The site on Shewanella Na(+)-translocating NADH-quinone reductase subunit B poses a mixed chemical problem. Hydrophobic side chains on its strands lie beside polar loops and acidic residues, so a binder has to cover a greasy surface while compensating any polar groups it cuts off from water.

Target sequence: MTQQELIERFDAQTLAPTIINTADATHYLVGGEDELGNFYQLTAPNKRPLLYFSLDQAKTQLKQMGLTHAHFELCSAYDEMIGIEPQIADKSSIEIRF

Starting design, an 88-residue helical minibinder: HRRRLRRVRRYIRQLERIARENPQVSDAAIRLVRRVAARLHRAAARGSRKRAEYWYAKLRILFEALFDPEEMRPIYRILRRLYRALFG

Here is the predicted structure of the unmutated complex.
Amino acid sequence: MTQQELIERFDAQTLAPTIINTADATHYLVGGEDELGNFYQLTAPNKRPLLYFSLDQAKTQLKQMGLTHAHFELCSAYDEMIGIEPQIADKSSIEIRF
Amino acid sequence: HRRRLRRVRRYIRQLERIARENPQVSDAAIRLVRRVAARLHRAAARGSRKRAEYWYAKLRILFEALFDPEEMRPIYRILRRLYRALFG
Repeated sequence: MTQQELIERFDAQTLAPTIINTADATHYLVGGEDELGNFYQLTAPNKRPLLYFSLDQAKTQLKQMGLTHAHFELCSAYDEMIGIEPQIADKSSIEIRF
Repeated sequence: HRRRLRRVRRYIRQLERIARENPQVSDAAIRLVRRVAARLHRAAARGSRKRAEYWYAKLRILFEALFDPEEMRPIYRILRRLYRALFG
């Protein structure tokens, strides 16, 4: 999804601004999350995924889009409660401000 | 090993206290900090370096998400000491 498309969806409140730290902890994704938990990633104009290598870079991207807060999701590769599906309910998501 | 784990637990408690004492840190965020810290402590107690490195990184990232750069300065000092206790 392009930056302009995301801005329009954030203004319409059909997506919530979201930063995801990937399961391997090496980078961050920026995008929007709908009420069903689907994530729509910000991509370059050529549809290439945009990866961010620091949280500051991810925050700066959303700040440049006019935002002051977002959801932050901490994905896990090692859930010691194996057998508990990432439980849609097992949400490692918090609101952050910047 | 026991002495090392005691230091690890001490630094984890300092980090949890910082999160708990900040009024802008939500209860949900405090619970997440405790959960990640517990996983880190468990990995260290089991001697799994790979898992301990993973959960240390997640704990650091979580604090970076919750605190601005100025607030992170003293937190980085504690995280560095925790890293040395875990891996040094």

All structures and binding effects here are computed, not measured. Each mutant is made from the running best, initially the starting design, and compared with it. Mutations always refer to the binder.

## Mutant 1

Problem: What does R39S/L66Y, in helices 2 and 3, do to the starting design?

Solution: Predicted binding is much weaker. Beforehand, Arg39 forms a salt bridge with target Asp79 and Leu66 rests against target Ile94. The mutant cannot be placed reliably, so the lost charge and the bulkier tyrosine are both only suspects.

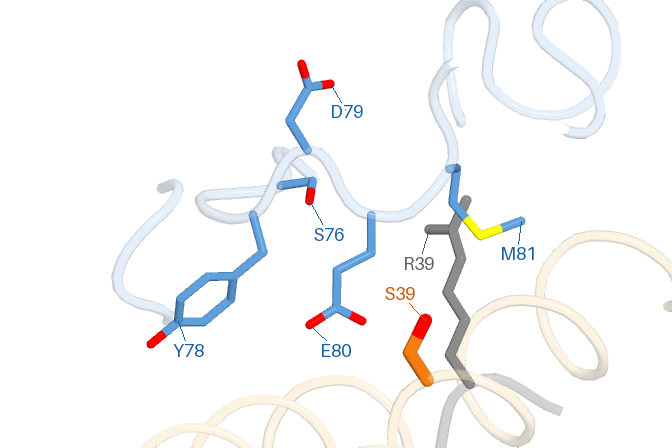
R39S near target Tyr78, Asp79 and Glu80, with the old side chain gray, the new one orange and target residues blue. The close-ups each come from a single predicted structure, whose polar contacts are dashed; the discussion ignores those that don't recur across predictions.

## Mutant 2

Problem: How does helix 3 take K58L/A65T?

Solution: The pair is predicted to destabilize the complex greatly, and no dependable pose emerges. Lys58 hydrogen-bonds to target Asn21 and the backbone of Thr22 and Cys75, while lying against Ala25 and Leu74. A leucine side chain cannot donate those bonds. Threonine may also crowd the spot where Ala65 meets target Phe72.

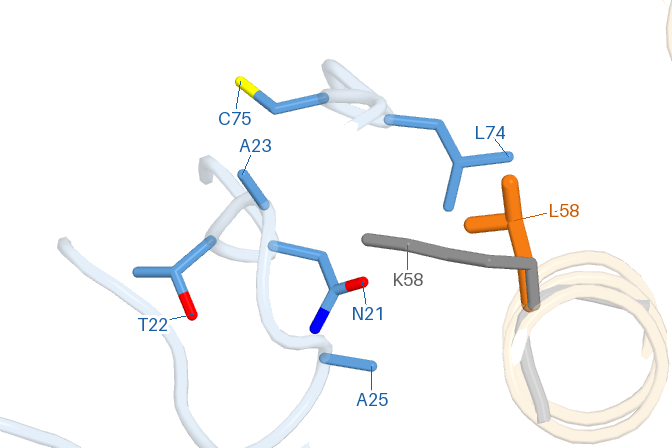
K58L laid onto the earlier design's pose, with target Asn21, Thr22 and Cys75.

## Mutant 3

Problem: What comes of L62V/F67Y, in helix 3 and the loop after it?

Solution: Computed binding goes up, and this mutant becomes the running best. Leu62 only grazes target Ile94, whereas Val62 settles against target Leu74, and binder Leu32 gains contact with Ile94. Position 67 just brushes target Lys59 with either ring. Better hydrophobic packing around the smaller valine is a plausible cause, although neither mutation is tested alone.

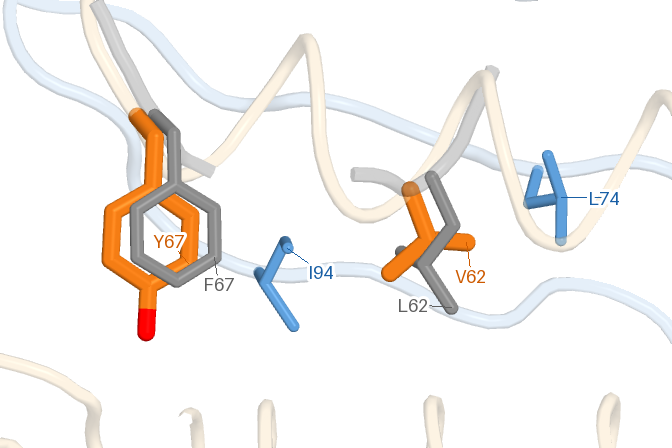
L62V/F67Y with target Leu74 and Ile94.

## Mutant 4

Problem: How do the conservative mutations L32M/R39K fare in helix 2?

Solution: The mutant ranks lower. Met32 keeps leucine's contacts with target Ser92 and Ile94 and adds Leu74 and Ser93. Lys39, however, loses arginine's salt bridge to target Asp79, and binder Trp55 parts from target Tyr78. Positive charge alone may not replace arginine's reach, and the extra contacts do not ensure a gain.

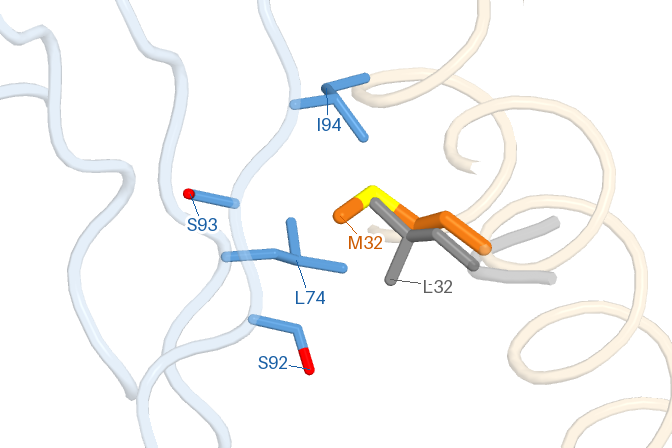
L32M beside target Leu74, Ser92, Ser93 and Ile94.

## Mutant 5

Problem: What happens when L32K/R51M adds a charge to helix 2 and removes one from helix 3?

Solution: Computed binding goes down sharply, leaving the binder's placement uncertain. Leu32 covers target Ser92 and Ile94, where burying a charged lysine would probably be costly. Replacing Arg51, which leans on target Tyr78, may contribute too.

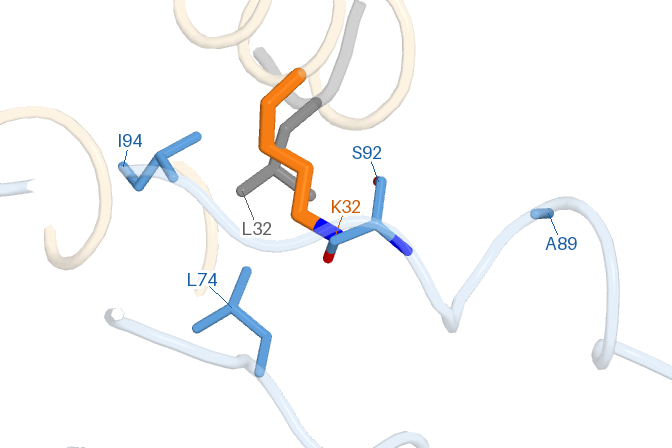
L32K near target Leu74, Ser92 and Ile94.

## Mutant 6

Problem: What is the effect of R51Q/E64R, both in helix 3?

Solution: It is predicted to be deleterious. Gln51 retains the packing against target Tyr78 and adds a backbone hydrogen bond to it. Glu64's backbone hydrogen bond to target Lys59 gives way to a salt bridge between Arg64 and target Asp56. That arginine also sits near the positive Lys59, and repulsion may outweigh the new pairing.

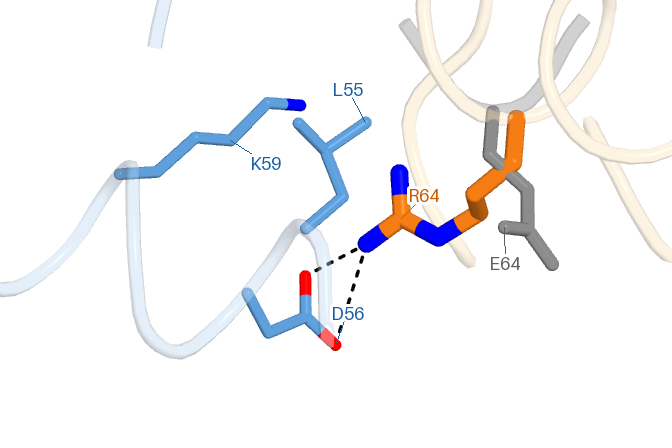
E64R with target Leu55, Asp56 and Lys59.

## Mutant 7

Problem: How does E21Q/Y56F, in helices 1 and 3, compare with the running best?

Solution: The pair is predicted to be neutral and is not kept. Neither position holds a lasting contact with the target before or after, which fits the indifference to losing a charge and a hydroxyl.

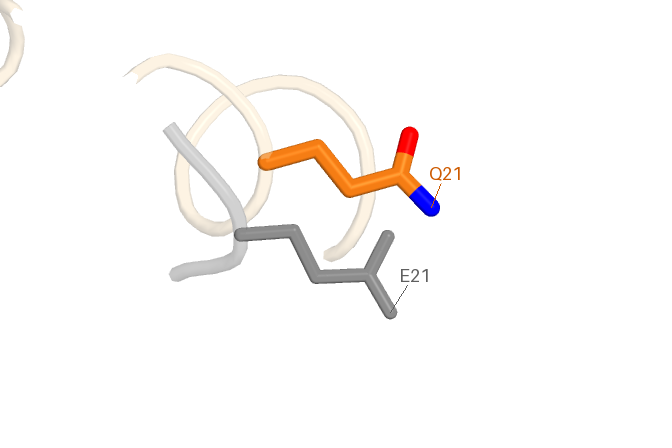
E21Q, with no target residue near enough to draw.

## Mutant 8

Problem: What follows from K58G/A65Q in helix 3?

Solution: The mutant ranks far lower and has no trustworthy bound structure. Glycine removes the side chain that links target Asn21, Thr22 and Cys75, and it tends to weaken helices. Glutamine puts a larger polar group where alanine meets target Phe72. Either could account for the drop.

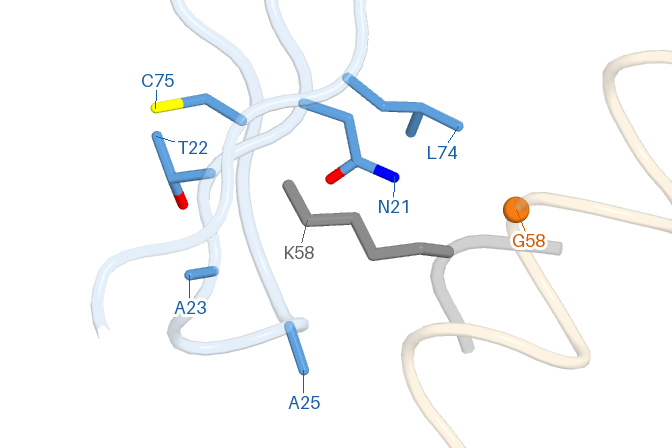
K58G near target Asn21, Thr22, Leu74 and Cys75.

## Mutant 9

Problem: What does H1S/A44L, at the N-terminus and in helix 2, bring?

Solution: Predicted binding is stronger, and both mutations join the running best. Neither position engages the target steadily in either form, so the contacts do not explain the gain.

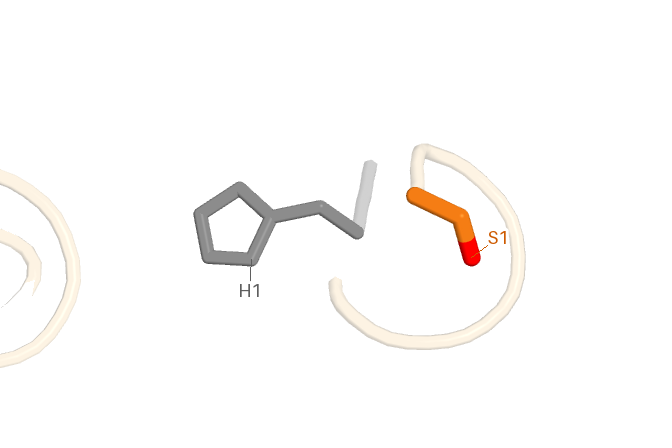
H1S, with no target residue close enough to show.

## Mutant 10

Problem: How does the complex respond to R35Q/Y54L, in helices 2 and 3?

Solution: Computed binding is about unchanged, and the running best stays. Arg35's hydrogen bond to target Ser92 fades to glancing contacts with Asp90 and Ser92. Tyr54 hydrogen-bonds to the backbone of target Ala23 and Ala77 and lies against Ala23, Asp24 and Tyr78; leucine keeps only Asp24. Binder Arg51 and Trp55 also leave target Tyr78, and Glu64 loses its bond to target Lys59. These interactions appear dispensable, unless something offsets their loss.

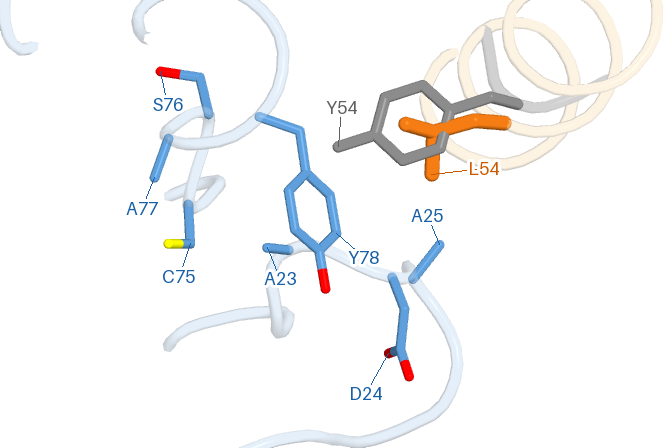
Y54L with target Ala23, Asp24, Ala77 and Tyr78.

## Mutant 11

Problem: What if Y54W/I61A enlarges one helix 3 side chain and shrinks another?

Solution: This is predicted to be strongly deleterious. Trp54 holds on to target Ala23 alone, and Ala61 scarcely reaches target Asn21, Tyr28 and Phe72, which isoleucine covers. Binder Trp55 and Glu64 lose their contacts with target Tyr78 and Lys59, though Lys58 gains a bond to the backbone of target Asn21. Since mutant 10 tolerates losing Tyr54, a gap at position 61 seems the likelier cause, but tryptophan's bulk may also matter.

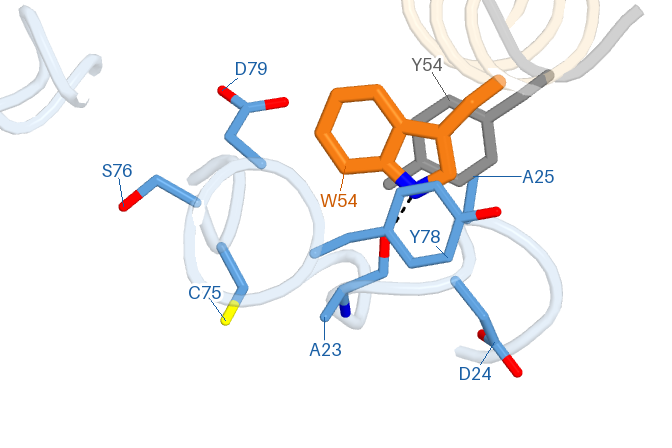
Y54W beside target Ala23, Asp24 and Tyr78.

## Mutant 12

Problem: Where does Y54V/K58L, with two aliphatic replacements in helix 3, rank?

Solution: It ranks far lower, with no convincing docked arrangement. Tyr54 and Lys58 both donate hydrogen bonds to the backbone of target loops, which neither new side chain can do. Read alongside mutants 2, 8 and 10, this points more toward the loss of Lys58.

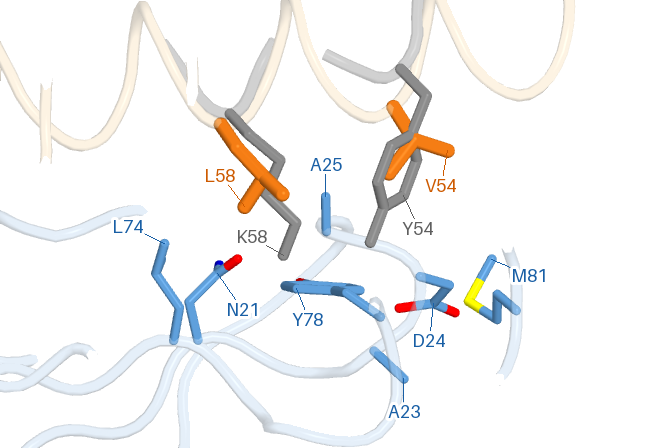
Y54V/K58L near target Asn21, Ala23, Asp24 and Leu74.

## Mutant 13

Problem: What does A29L/E64Q do in helices 2 and 3?

Solution: Predicted binding is far weaker, and the pose is unresolved. Ala29 sits directly against target Ile94, where leucine may not fit. Glu64 bonds to target Lys59 through backbone, which glutamine could in principle preserve, although its lost negative charge may count.

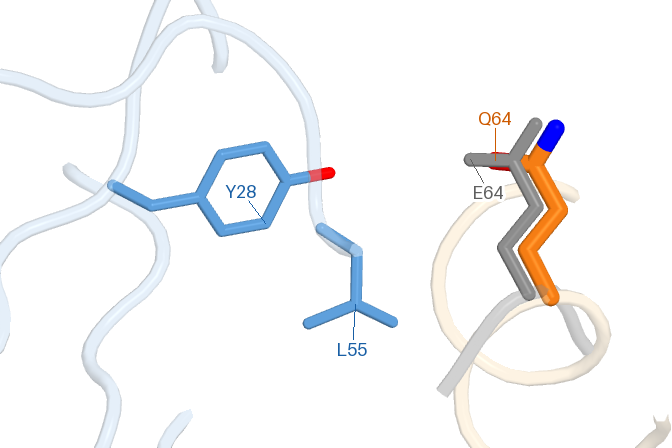
E64Q with target Tyr28 and Leu55.

## Mutant 14

Problem: How does L32Y/R35N, on neighboring turns of helix 2, turn out?

Solution: It is predicted to destabilize the complex severely, and the new contacts cannot be assigned with confidence. Tyrosine may be too large for Leu32's place against target Ser92 and Ile94. Asparagine may forfeit Arg35's hydrogen bond to target Ser92, but mutant 10 tolerates that loss.

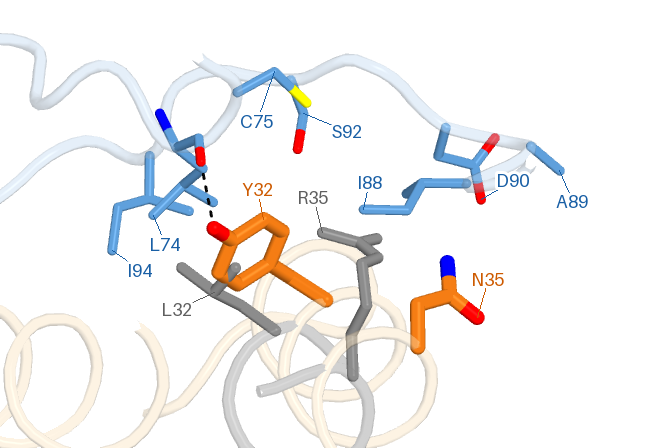
L32Y/R35N near target Leu74, Asp90, Ser92 and Ile94.

## Mutant 15

Problem: What results from R31H/L66I, in helices 2 and 3?

Solution: The mutant ranks about level with the running best and is not carried forward. Position 31 has no persistent target partner either way. Ile66 touches target Ile94 more lightly than leucine does, while binder Ile61 loses target Phe72 and Glu64 loses target Lys59. Close packing at position 66 seems unnecessary.

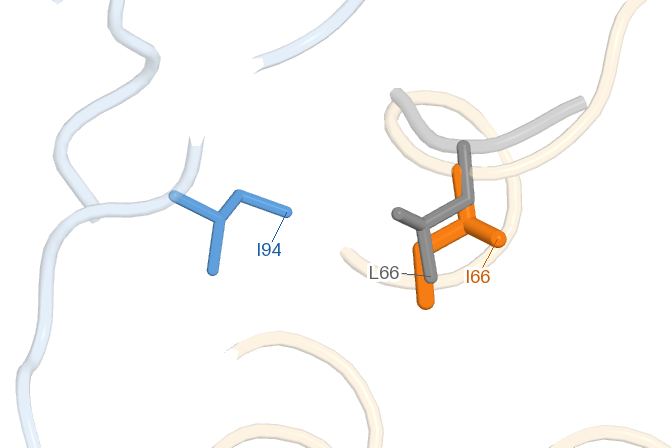
L66I beside target Ile94.

## Mutant 16

Problem: What happens with A28M/L32F, two larger hydrophobic residues in helix 2?

Solution: Computed binding goes down steeply, and no reliable binding mode is found. Ala28 skims target Ile94, and Leu32 already fills the space against target Ser92 and Ile94. Added bulk probably pushes the helix away from that strand.

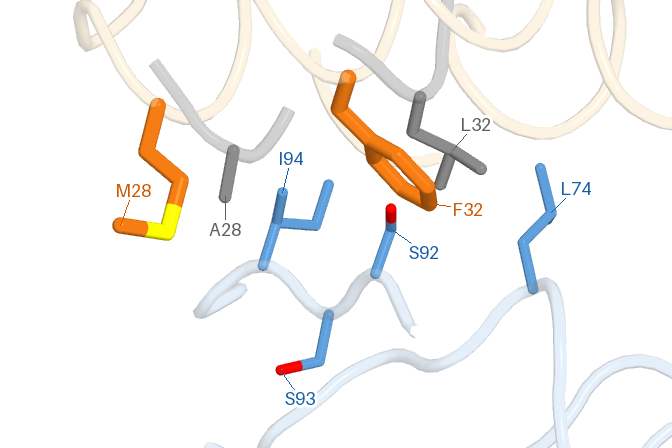
A28M/L32F with target Leu74, Ser92, Ser93 and Ile94.

## Mutant 17

Problem: How does V62F/A65I in helix 3 compare?

Solution: The pair is predicted to be highly deleterious, and its bound geometry is uncertain. Val62 and Ala65 fit against target Leu74 and Phe72, respectively. Both replacements remain hydrophobic, so excess size is the natural suspect.

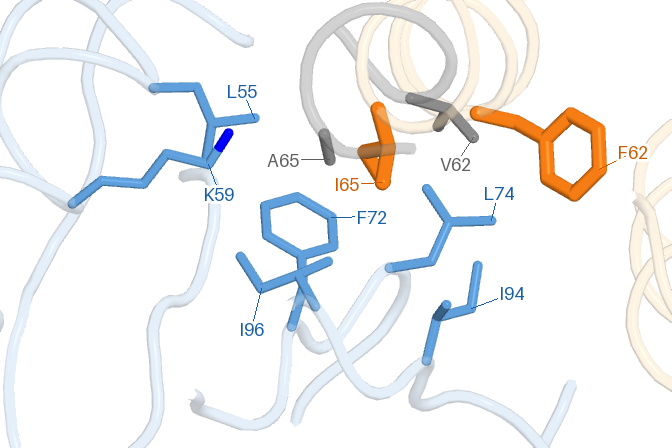
V62F/A65I near target Phe72, Leu74, Ile94 and Ile96.

## Mutant 18

Problem: What is the outcome of A29I/R39K in helix 2?

Solution: Predicted binding is much weaker, without a well-defined pose. Isoleucine may crowd target Ile94 where Ala29 fits, echoing mutant 13. Lysine may also give up Arg39's salt bridge to target Asp79, as it does in mutant 4.

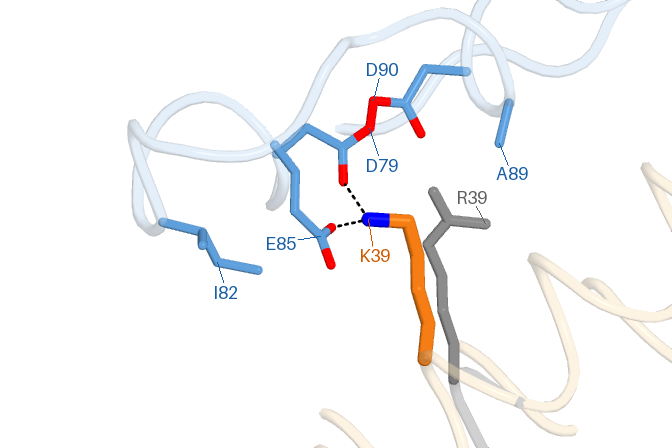
R39K with target Asp79, Glu85 and Asp90.

## Mutant 19

Problem: What does K58R/L66V do in helix 3?

Solution: It is predicted to stabilize the complex and becomes the running best. Arg58 keeps lysine's hydrogen bonds to target Asn21, Thr22 and Cys75 and its packing against Ala25 and Leu74, and adds a bond to the Asn21 backbone. Val66 makes only slight contact with target Ile94, where leucine packs.

The binder also shifts. Leu32 reaches target Leu74, and Arg39 packs and forms a salt bridge with target Glu80. Arg51 and Tyr54 leave target Tyr78, and Tyr54 loses its bond to target Ala77. Arginine's broad array of donors may suit these loops, but its effect cannot be separated from that of L66V.

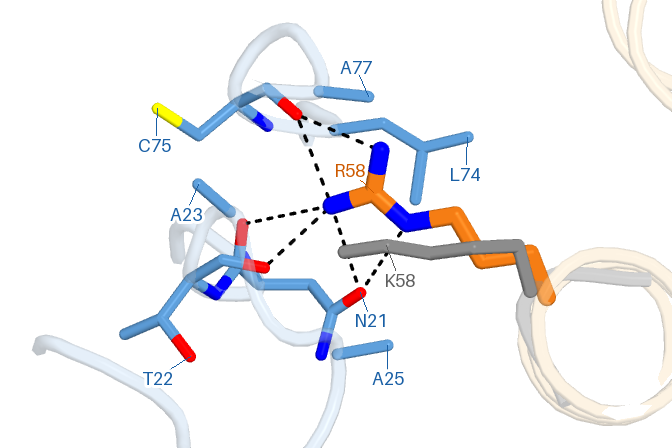
K58R among target Asn21, Thr22, Ala25, Leu74 and Cys75.

## The resulting design

The overall best is mutant 19, which carries H1S/A44L/K58R/L62V/L66V/F67Y. It ranks far higher than the starting design, and its interface is predicted with confidence.

Final sequence: SRRRLRRVRRYIRQLERIARENPQVSDAAIRLVRRVAARLHRALARGSRKRAEYWYARLRIVFEAVYDPEEMRPIYRILRRLYRALFG

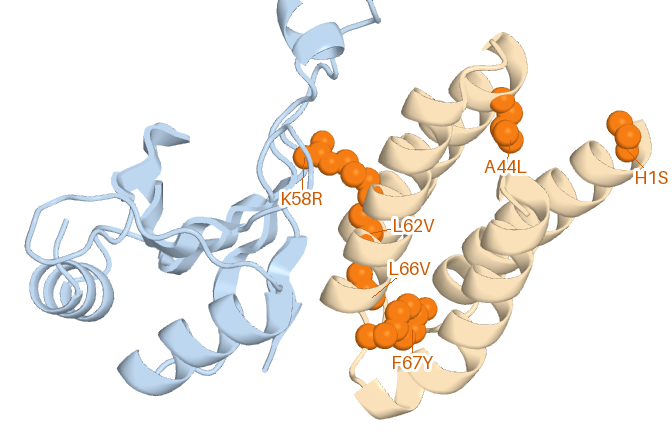
The whole final complex, with the target pale blue, the binder pale orange and side chains that differ from the start as orange spheres.

## What this target wants

The predictions favor a long, positively charged hydrogen-bond donor at binder position 58, reaching target Asn21 and the backbone of Thr22 and Cys75. Lysine serves, and the best design has arginine. Every mutant with leucine or glycine there ranks far lower, though mutations always come in pairs, so each rule for a single position is an inference.

Beside this polar anchor, the predictions favor hydrophobic side chains of closely matched size. Ala29 and Ala65 leave room for target Ile94 and Phe72, and Val62 meets target Leu74. Leu32 spans target Leu74, Ser92 and Ile94, while Ile61 covers target Asn21, Tyr28 and Phe72. At the acidic edge, arginine appears preferable at position 39: the best design pairs Arg39 with target Glu80 and Arg51 with target Asp79. There is some latitude elsewhere, with glutamine tolerated at binder position 35, leucine at 54, and isoleucine or valine at 66.

The predictions argue against enlarging binder positions 29 and 65, placing aromatic rings at 32, 62 or 66, and trimming 61 to alanine. They also disfavor a positive charge at 32, among hydrophobic neighbors, or at 64, next to target Lys59.